# A minibinder along the strand and helices of an amidohydrolase-related protein

The starting design is a 90-residue minibinder that lies against an amidohydrolase-related domain-containing protein from an Alphaproteobacteria bacterium.

Target: MKVLGLRGVDIEPGFGEPARHPDDRVYWPIYELARDLRIPVYLMSGPTTPDPRFNDPAGLARVAAAFPDLPLVVYHGYWPNVQQAIGLAFRYENVHLVPDMYIFQPGSQFYVQAANRFLADQLLFGSSYTFRPIRQSIDDFLVLGFDEAVLDKVLYANAARLLSLG

Starting design: MPELSKEDYNKIKELFILAGKKYSDLTDEEKEKVKKGMKALVRYFSGDDDDDDEYVKSNEEYMEKHNSIFFSLFNYGKKASARIIIFGYR

The two are predicted to dock like this:
């Protein structure tokens, strides 16, 4: 069957009017449908969040707890709130972080350290192409200090697993 | 907390189910279901039930260009209460 591949629901709770945390009950029918249909939910985060109070990993905790079988994939990895994002993913196996271009920013060495210790299955490579060609992003990613076995997961295997959930 | 009617929930569900298909593989009836699901999302998240056809057409143009199911509420200004993007696989 070739129908199964990338399906996803992308939400941007901190970017709306009004801005909302991801655990706002308005999203719960979306989470229920995504869980029931085995579709990952992707969440926008990052430093461009208009009100930084909504770039807070704590706002995802209730969702992760209520929907443990639903993959929650966070674009930009909640950077700059790196350690808080790592703590969330440590607690909830269904939380996945995609730091993408922010992996190269201050504080992001903690994503690498976490992946080498306990987060290897929950970190993904992303090339949010903005100022970096994809080849250069891969080359720069390869020298960040990931252990070899972890690097294979982060670059490919984790994404392949999530994509097969649809 | 906004209310979501059973009817609108089912329209959104049909949209999610169809998101596993390429846009070009949809029948005319399935494309209508995608449109109805998008309108149900707009009603639910924006609270404005005027069925902004420009908004839906913008998303339909994107879906046709990229041959995927896609819907976004961002760029809706003050009417958007949330941003949601739904995309199919390649």
């Amino acid at each position: 069957m070739k129908v199964l591949g990338l399906r996803g629901v992308d939400i941007e709770p901190g970017f709306g009017e009004p801005a909302r945390h991801p655990d706002d009950r308005v999203y719960w029918p979306i989470y229920e449908l995504a869980r029931d249909l085995r579709i990952p939910v992707y969440l926008m985060s990052g430093p461009t969040t208009p009100d930084p109070r909504f770039n807070d990993p704590a706002g995802l905790a209730r969702v992760a707890a209520a929907f443990p079988d639903l993959p929650l994939v966070v674009y930009h990895g909640y950077w700059p709130n790196v350690q808080q994002a790592i703590g969330l993913a440590f607690r909830y196996e269904n939380v996945h972080l995609v730091p993408d271009m922010y992996i190269f920013q201050p504080g992001s060495q903690f994503y690498v350290q976490a992946a080498n210790r306990f987060l290897a299955d929950q970190l993904l490579f992303g090339s949010s192409y903005t100022f970096r060609p994809i080849r250069q992003s891969i080359d720069d990613f390869l020298v960040l200090g990931f252990d070899e076995a972890v690097l294979d997961k982060v670059l490919y295997a984790n994404a392949a697993r999530l994509l097969s959930l649809g | 907390m906004p209310e979501l009617s059973k009817e609108d929930y089912n329209k959104i569900k049909e949209l999610f189910i169809l998101a596993g298909k390429k846009y070009s593989d949809l029948t005319d009836e399935e494309k209508e279901k995608v449109k109805k699901g998008m309108k149900a999302l707009v009603r639910y998240f924006s609270g404005d039930d005027d069925d902004d056809d420009e908004y839906v057409k913008s998303n339909e143009e994107y879906m046709e260009k990229h041959n995927s199911i896609f819907f976004s509420l961002f760029n809706y200004g003050k009417k958007a209460s949330a941003r949601i993007i739904i995309f199919g696989y390649r």

The binder's first two helices cover a largely greasy helical patch on the target, including V26, P29, I30, L33 and L37. Near its C-terminus, the binder runs a strand alongside target residues L6 to E12, pairing backbone to backbone.

Every structure here is computed, and every verdict on binding comes from a prediction of the interface, not a measurement. Each mutant is built on the best design so far and compared with it. Changes always refer to binder residues.

## The helical patch and its edges

Binder L4 rests on target P29, loop residue A82 on target Y27, and strand residue I86 on target V9. Would L4→Y, A82→V and I86→L outperform the starting design? No, the mutant is predicted to underperform. Y4 keeps its partner and V82 adds target V26, but L86 loses V9 and only grazes G8. A looser strand may be responsible.

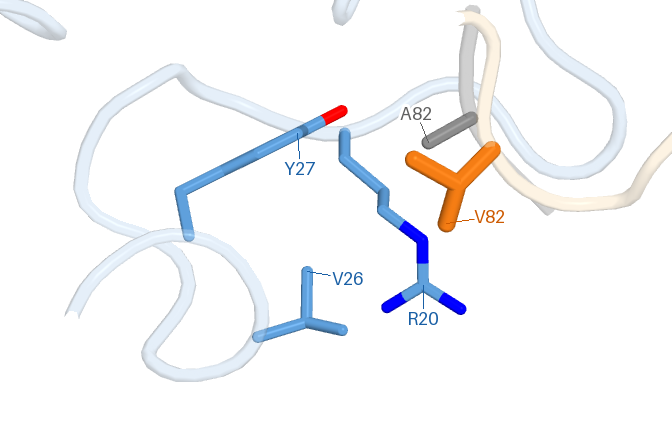
A82→V near target R20, V26 and Y27, with the old side chain gray, the new one orange and target residues blue. Only one of the repeated predictions is pictured each time, with dashes for its possible hydrogen bonds; the text follows the consensus of the predictions, so the two can differ.

Binder P2 touches target V26, K13 lies on L33, A19 brushes R7, and Y89 covers V3 through L6. Do P2→L, K13→W, A19→E and Y89→V disrupt association? Yes, severely, according to the prediction. No reliable arrangement emerges, so there are no contacts to explain why.

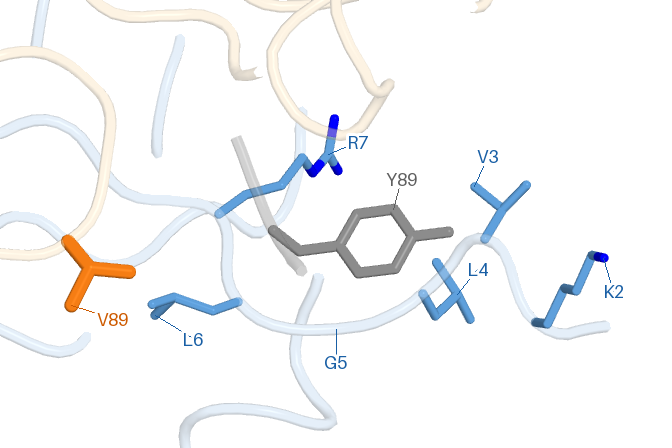
Y89→V near target K2 through R7, with the mutant laid onto the earlier design's pose.

Binder F16 nestles among target V9, I30, L33, L37 and I39. L41 grazes target I30, K78 grazes E17, and A80 shares a backbone hydrogen bond with E17. What are F16→W, L41→F, K78→R and A80→L likely to do? Sharply diminish predicted binding. The complex cannot be placed with confidence; tryptophan may be too bulky for that hollow.

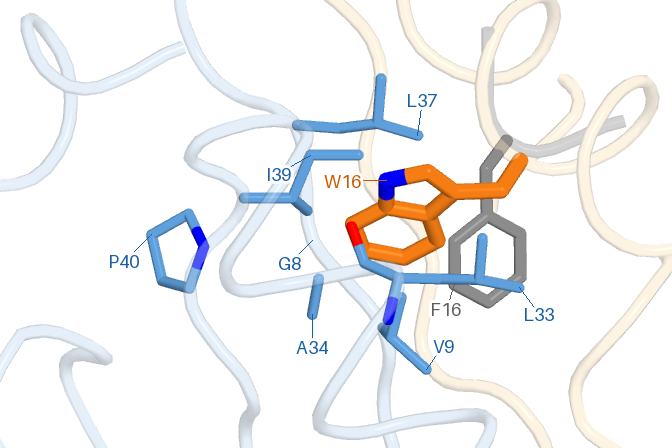
F16→W near target V9, L33, L37 and I39, with the mutant laid onto the earlier design's pose.

Is a mutant with F16→Y, G77→F and Y89→W worth ordering? These alter the same hollow, a glycine skimming target E17, and the tyrosine beside target L6. Predicted binding is far worse, again without a trustworthy pose. Burying a hydroxyl among greasy side chains could be costly, though any of the changes may be responsible.

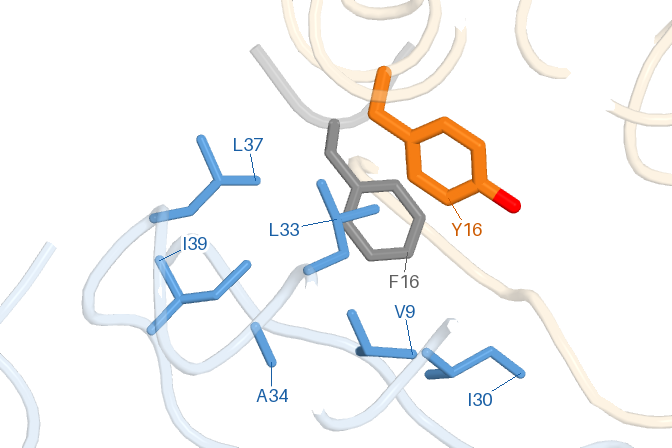
F16→Y among target V9, I30, L33, L37 and I39.

Binder Y9 lies across target P29 and L33, with F16 in its hollow and A82 against target Y27. Would Y9→R, F16→M and A82→V beat the starting design? Yes, the prediction improves, and all three carry forward. R9 keeps L33 and forms a salt bridge with target E32. M16 touches target I30, L33 and L37 and hydrogen-bonds to R7 through backbone, while V82 only brushes D10 and I11. Charge pairing and methionine's flexibility may both help. The binder's strand also slides, pairing R83 with target D10 instead of E12.

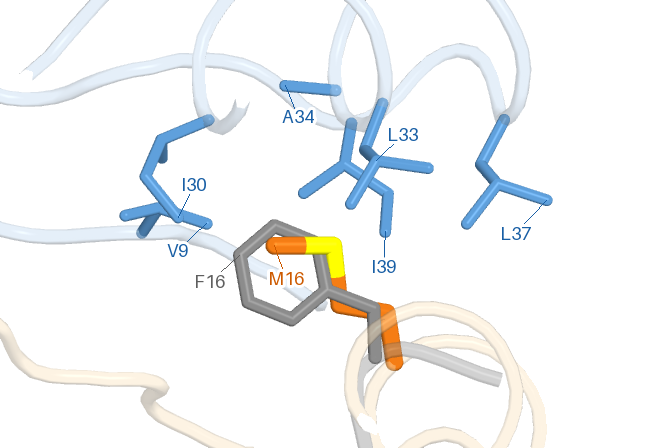
F16→M among target V9, I30, L33, L37 and I39.

## The strand and the helix beside it

Binder I84 now sits on target V9, while G77 skims E17 and P18, and Y89 skims V3 and L4. Do G77→R, I84→Q and Y89→I disrupt association? Yes, the computed loss is large. The binder moves, and none of the new residues holds a lasting contact. Polar glutamine probably suits the greasy V9 surface poorly.

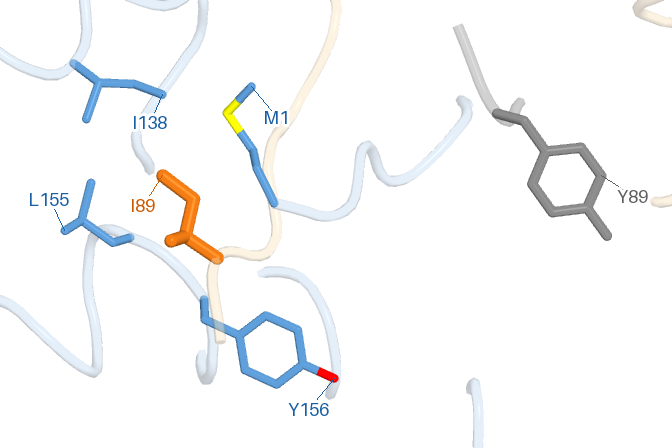
Y89→I with target M1, I138, L155 and Y156, the old binder laid onto the new pose.

What should we expect from P2→F, L41→I, N75→Q and I86→M? Binder P2 has no regular partner now, and the others just graze target I30, E17 and L6, respectively. Predicted binding diminishes. M86 still brushes L6, the other three stay clear, and binder S81 gains a backbone bond with target E12. These contacts don't explain the drop.

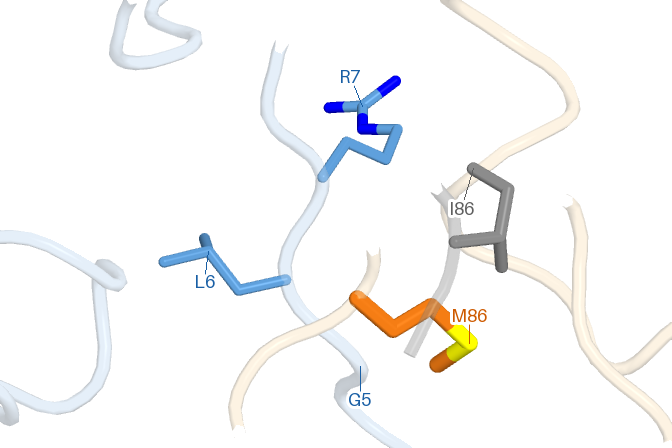
I86→M beside target G5, L6 and R7.

Binder K13 lies over target L33 and L37, M16 reaches I30, L33 and L37, and G88 has no partner. Would K13→F, M16→V and G88→M make a better or worse order? Far worse, by prediction. F13 keeps its neighbors and M88 finds target V3, but V16 retains only L37. Valine is probably too short for the hollow, and it is a poorer helix former.

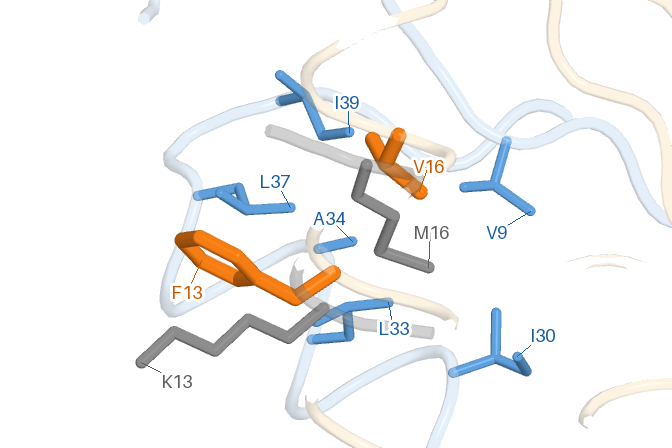
M16→V and K13→F near target I30, L33 and L37.

Binder R9 pairs with target E32, M16 occupies the hollow, R83 forms salt bridges with D10 and E12, and Y89 grazes V3 and L4. Would R9→Y, M16→F, R83→V and Y89→F come out ahead? No, they are predicted to fall behind. The restored aromatics regain their original neighbors, V83 touches target I11, and F89 touches L6. Both arginines' salt bridges vanish, which may outweigh the added packing.

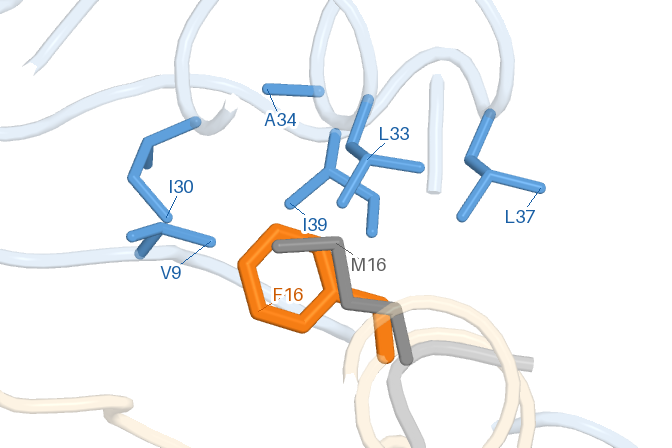
M16→F among target V9, I30, L33, L37 and I39.

Binder M1 touches target V26, L4 touches P29, A19 touches R7, and I84 touches V9. Do M1→N, L4→H, A19→P and I84→V upset association? Yes, predicted binding collapses, leaving no dependable pose. Proline may distort the first helix, while the other changes give up greasy surface.

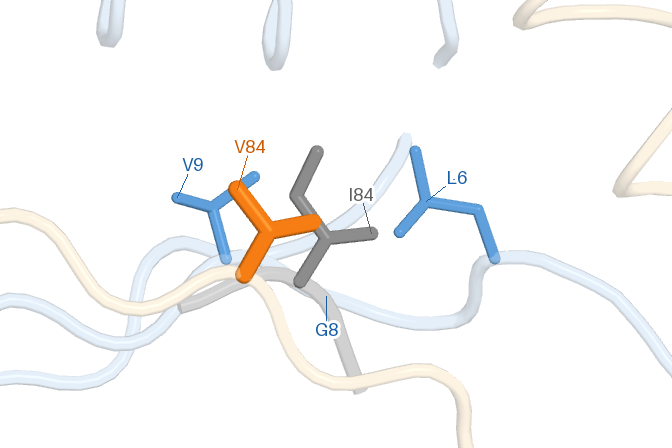
I84→V beside target L6, G8 and V9.

What are R9→H, I17→W, N75→Y and K78→R likely to do? Binder R9 bridges to target E32, I17 rests on L37, N75 grazes E17, and K78 bonds to E17's backbone. Modelled binding weakens. H9 keeps L33 but loses the salt bridge, W17 finds nothing beyond L37, and both loop residues let go. Histidine, shorter and mostly neutral, is probably a poor stand-in for arginine.

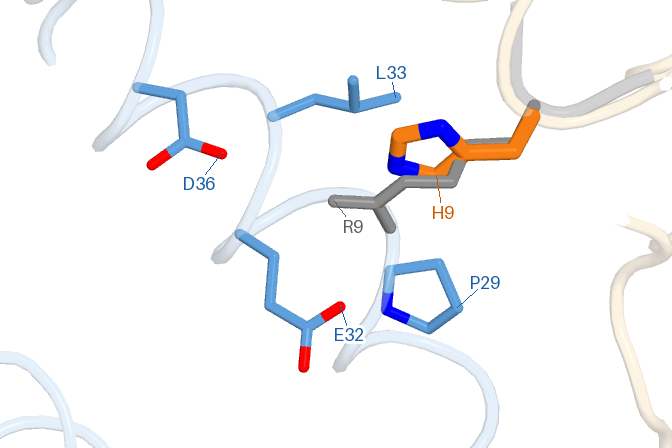
R9→H near target P29, E32, L33 and D36.

## The acidic edge and the flanking loops

Binder R83 engages target D10 and E12, I85 lies on D10 and bonds to G8's backbone, and I69 has no partner. Would you order I69→V, R83→H and I85→T? Predicted binding is far worse. The binder repositions, H83 and T85 disengage, and binder F71 and L73 meet the target strand instead. Losing arginine's charge beside two acids is a plausible cause.

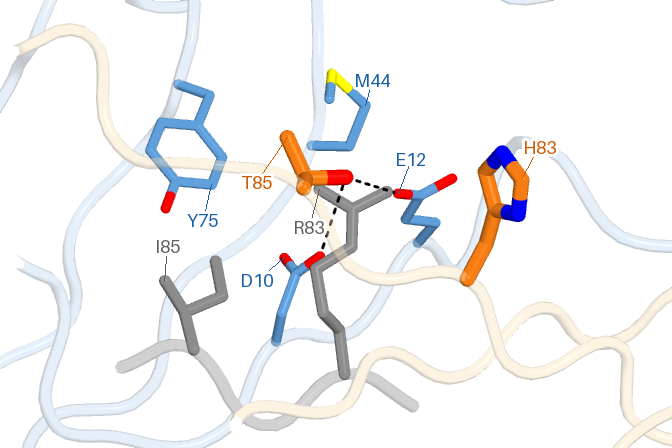
R83→H and I85→T with target D10, E12, M44 and Y75, the old binder laid onto the new pose.

Binder K6, K22 and S68 make no lasting target contact, while I85 lies on target D10. Would K6→E, K22→R, S68→K and I85→T outperform the best design so far? Yes, predicted binding improves, and all four carry forward. T85 bonds to D10's backbone, restoring the strand's original alignment, and binder I86 and F87 settle on target V9. Threonine favors strands and may suit an acidic neighbor. However, it also appeared in the previous mutant, and the other changes could act indirectly despite staying off the interface.

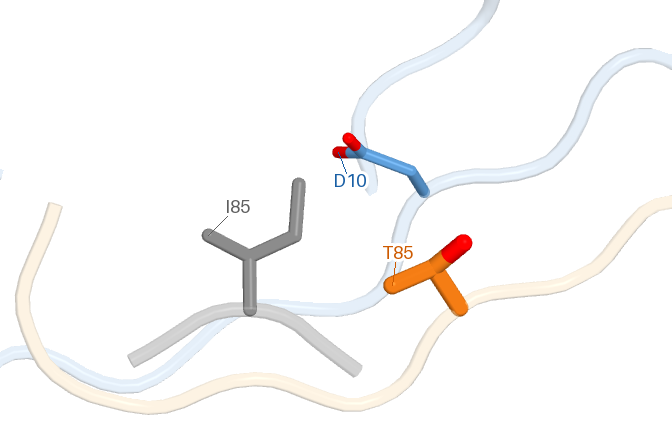
I85→T beside target D10, the old binder laid onto the new pose.

Binder I84 now contacts target V9, I11 and I30. F74 rests on E12, Y89 bonds to L6's backbone, and R90 is free. Do F74→L, I84→E, Y89→H and R90→N disrupt association? Yes, heavily, in the prediction. The binder shifts: L74 keeps target E12 and N90 meets F131, but E84 and H89 detach. A charge is probably unwelcome in isoleucine's greasy seat.

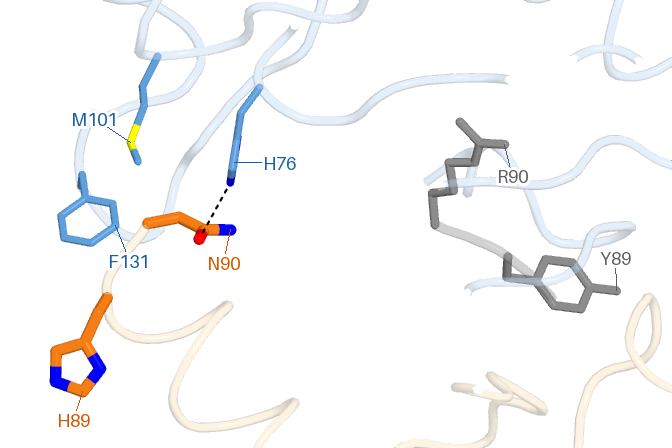
R90→N and Y89→H with target H76, M101 and F131, the old binder laid onto the new pose.

Binder F45 covers target V26 and I30, A80 bonds to E17, R83 holds E12 and F15, and G88 skims L6 and R7. What are F45→L, A80→V, R83→F and G88→A likely to do? Greatly diminish predicted binding. In a displaced pose, L45 and A88 only graze the target, V80 lets go, and F83 touches E12 without a salt bridge. The strand also leaves target V9, suggesting that several anchors fail together.

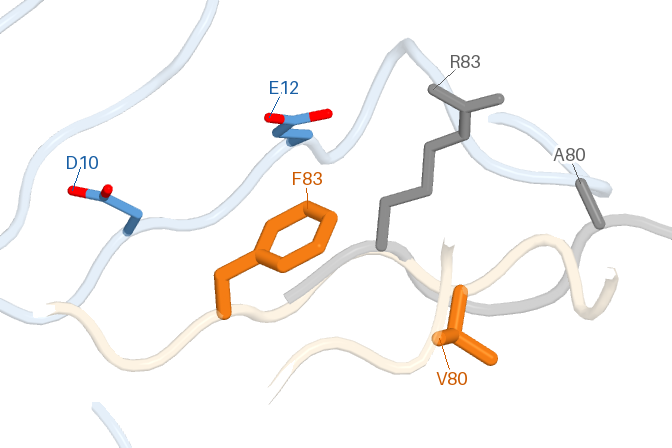
R83→F and A80→V near target D10 and E12, the old binder laid onto the new pose.

## The strand's greasy contacts and the tail

Binder R9 pairs with target E32, M16 and I84 both touch I30, and R90 is free. Is R9→Y, M16→F, I84→Y and R90→W a better or worse order? Much worse, the prediction says. Y9 and F16 still reach the helical patch, but the binder shifts, leaving Y84 skimming the target strand and W90 brushing the region around Y129. Tyrosine may be too large for position 84, and the E32 salt bridge is gone too.

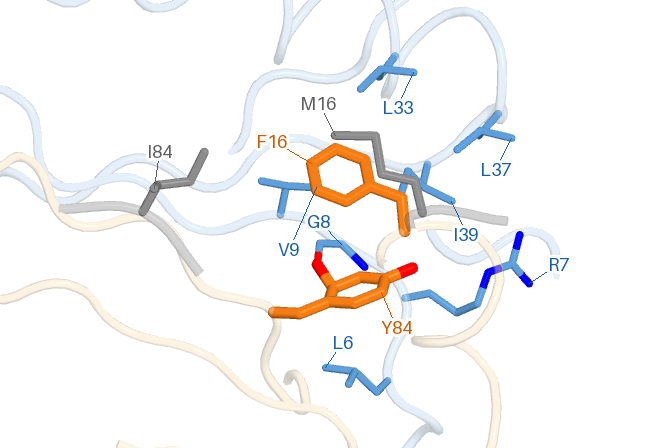
M16→F and I84→Y near target V9, L33, L37 and I39.

Binder F87 lies over target G8, V9, D10 and Y42, with F74 on E12, A80 bonded to E17 and R90 free. Would F74→A, A80→T, F87→N and R90→F come out ahead? No, predicted binding falls. T80 and N87 preserve their backbone bonds, but N87 loses the ring's packing, and A74 and F90 hold nothing. Backbone pairing alone seems not to replace that aromatic surface.

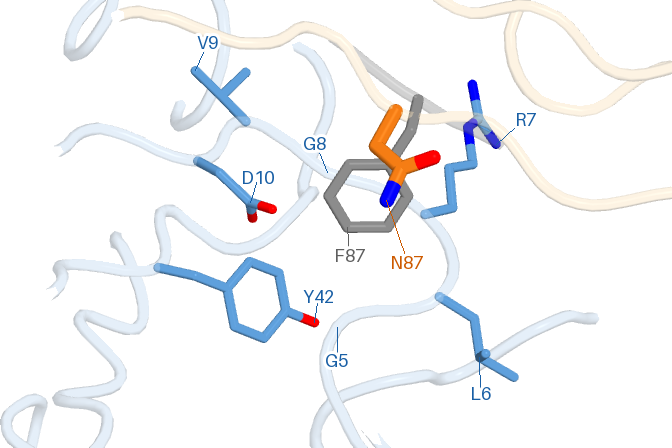
F87→N beside target G8, V9, D10 and Y42.

Binder K79 and A80 both engage target E17, and Y89 bonds to L6's backbone. Do K79→F, A80→I and Y89→H disrupt association? Yes, it is predicted to weaken. F79 and I80 leave E17, and H89 trades its backbone bond for a touch on target G5. Both ends of the strand probably loosen.

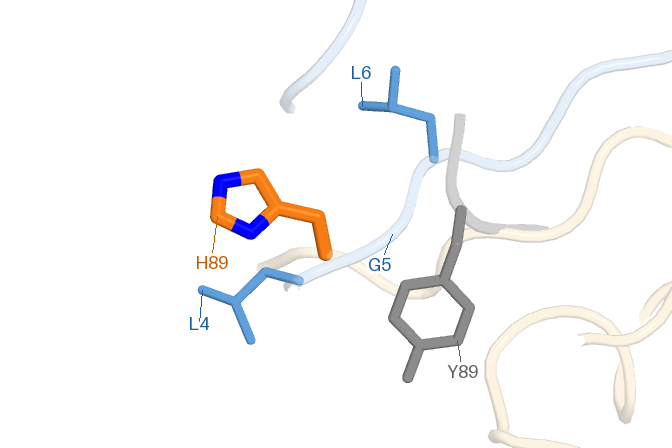
Y89→H beside target L4, G5 and L6.

## What this target wants

The best design overall carries Y9→R, F16→M and A82→V, plus K6→E, K22→R, S68→K and I85→T. It is predicted to bind better than the start, with a confidently modelled interface.

Final design: MPELSEEDRNKIKELMILAGKRYSDLTDEEKEKVKKGMKALVRYFSGDDDDDDEYVKSNEEYMEKHNKIFFSLFNYGKKASVRITIFGYR

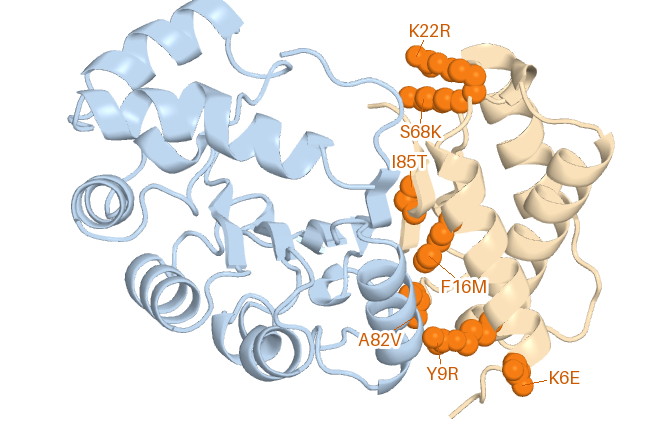
The whole final complex, with the target pale blue, the binder pale orange and side chains that differ from the start as orange spheres.

Because changes always came in groups, these preferences are inferences. On the helical patch, the predictions favor arginine at binder position 9, facing target E32, and a long greasy side chain at 16, where the best design has methionine. Binder Y44 and F45 cover the area around target V26.

Along the strand, they favor intact backbone pairing, arginine at 83 for target E12, isoleucine at 84 and 86 against target V9, and phenylalanine at 87 reaching target Y42. Threonine fits at 85, with binder A80 and Y89 securing the ends.

They disfavor giving up either arginine's salt bridge, putting valine, tyrosine or tryptophan at 16, and enlarging A80. Above all, they argue for leaving I84 alone: every mutant that made it polar, charged, smaller or aromatic is predicted to bind far worse.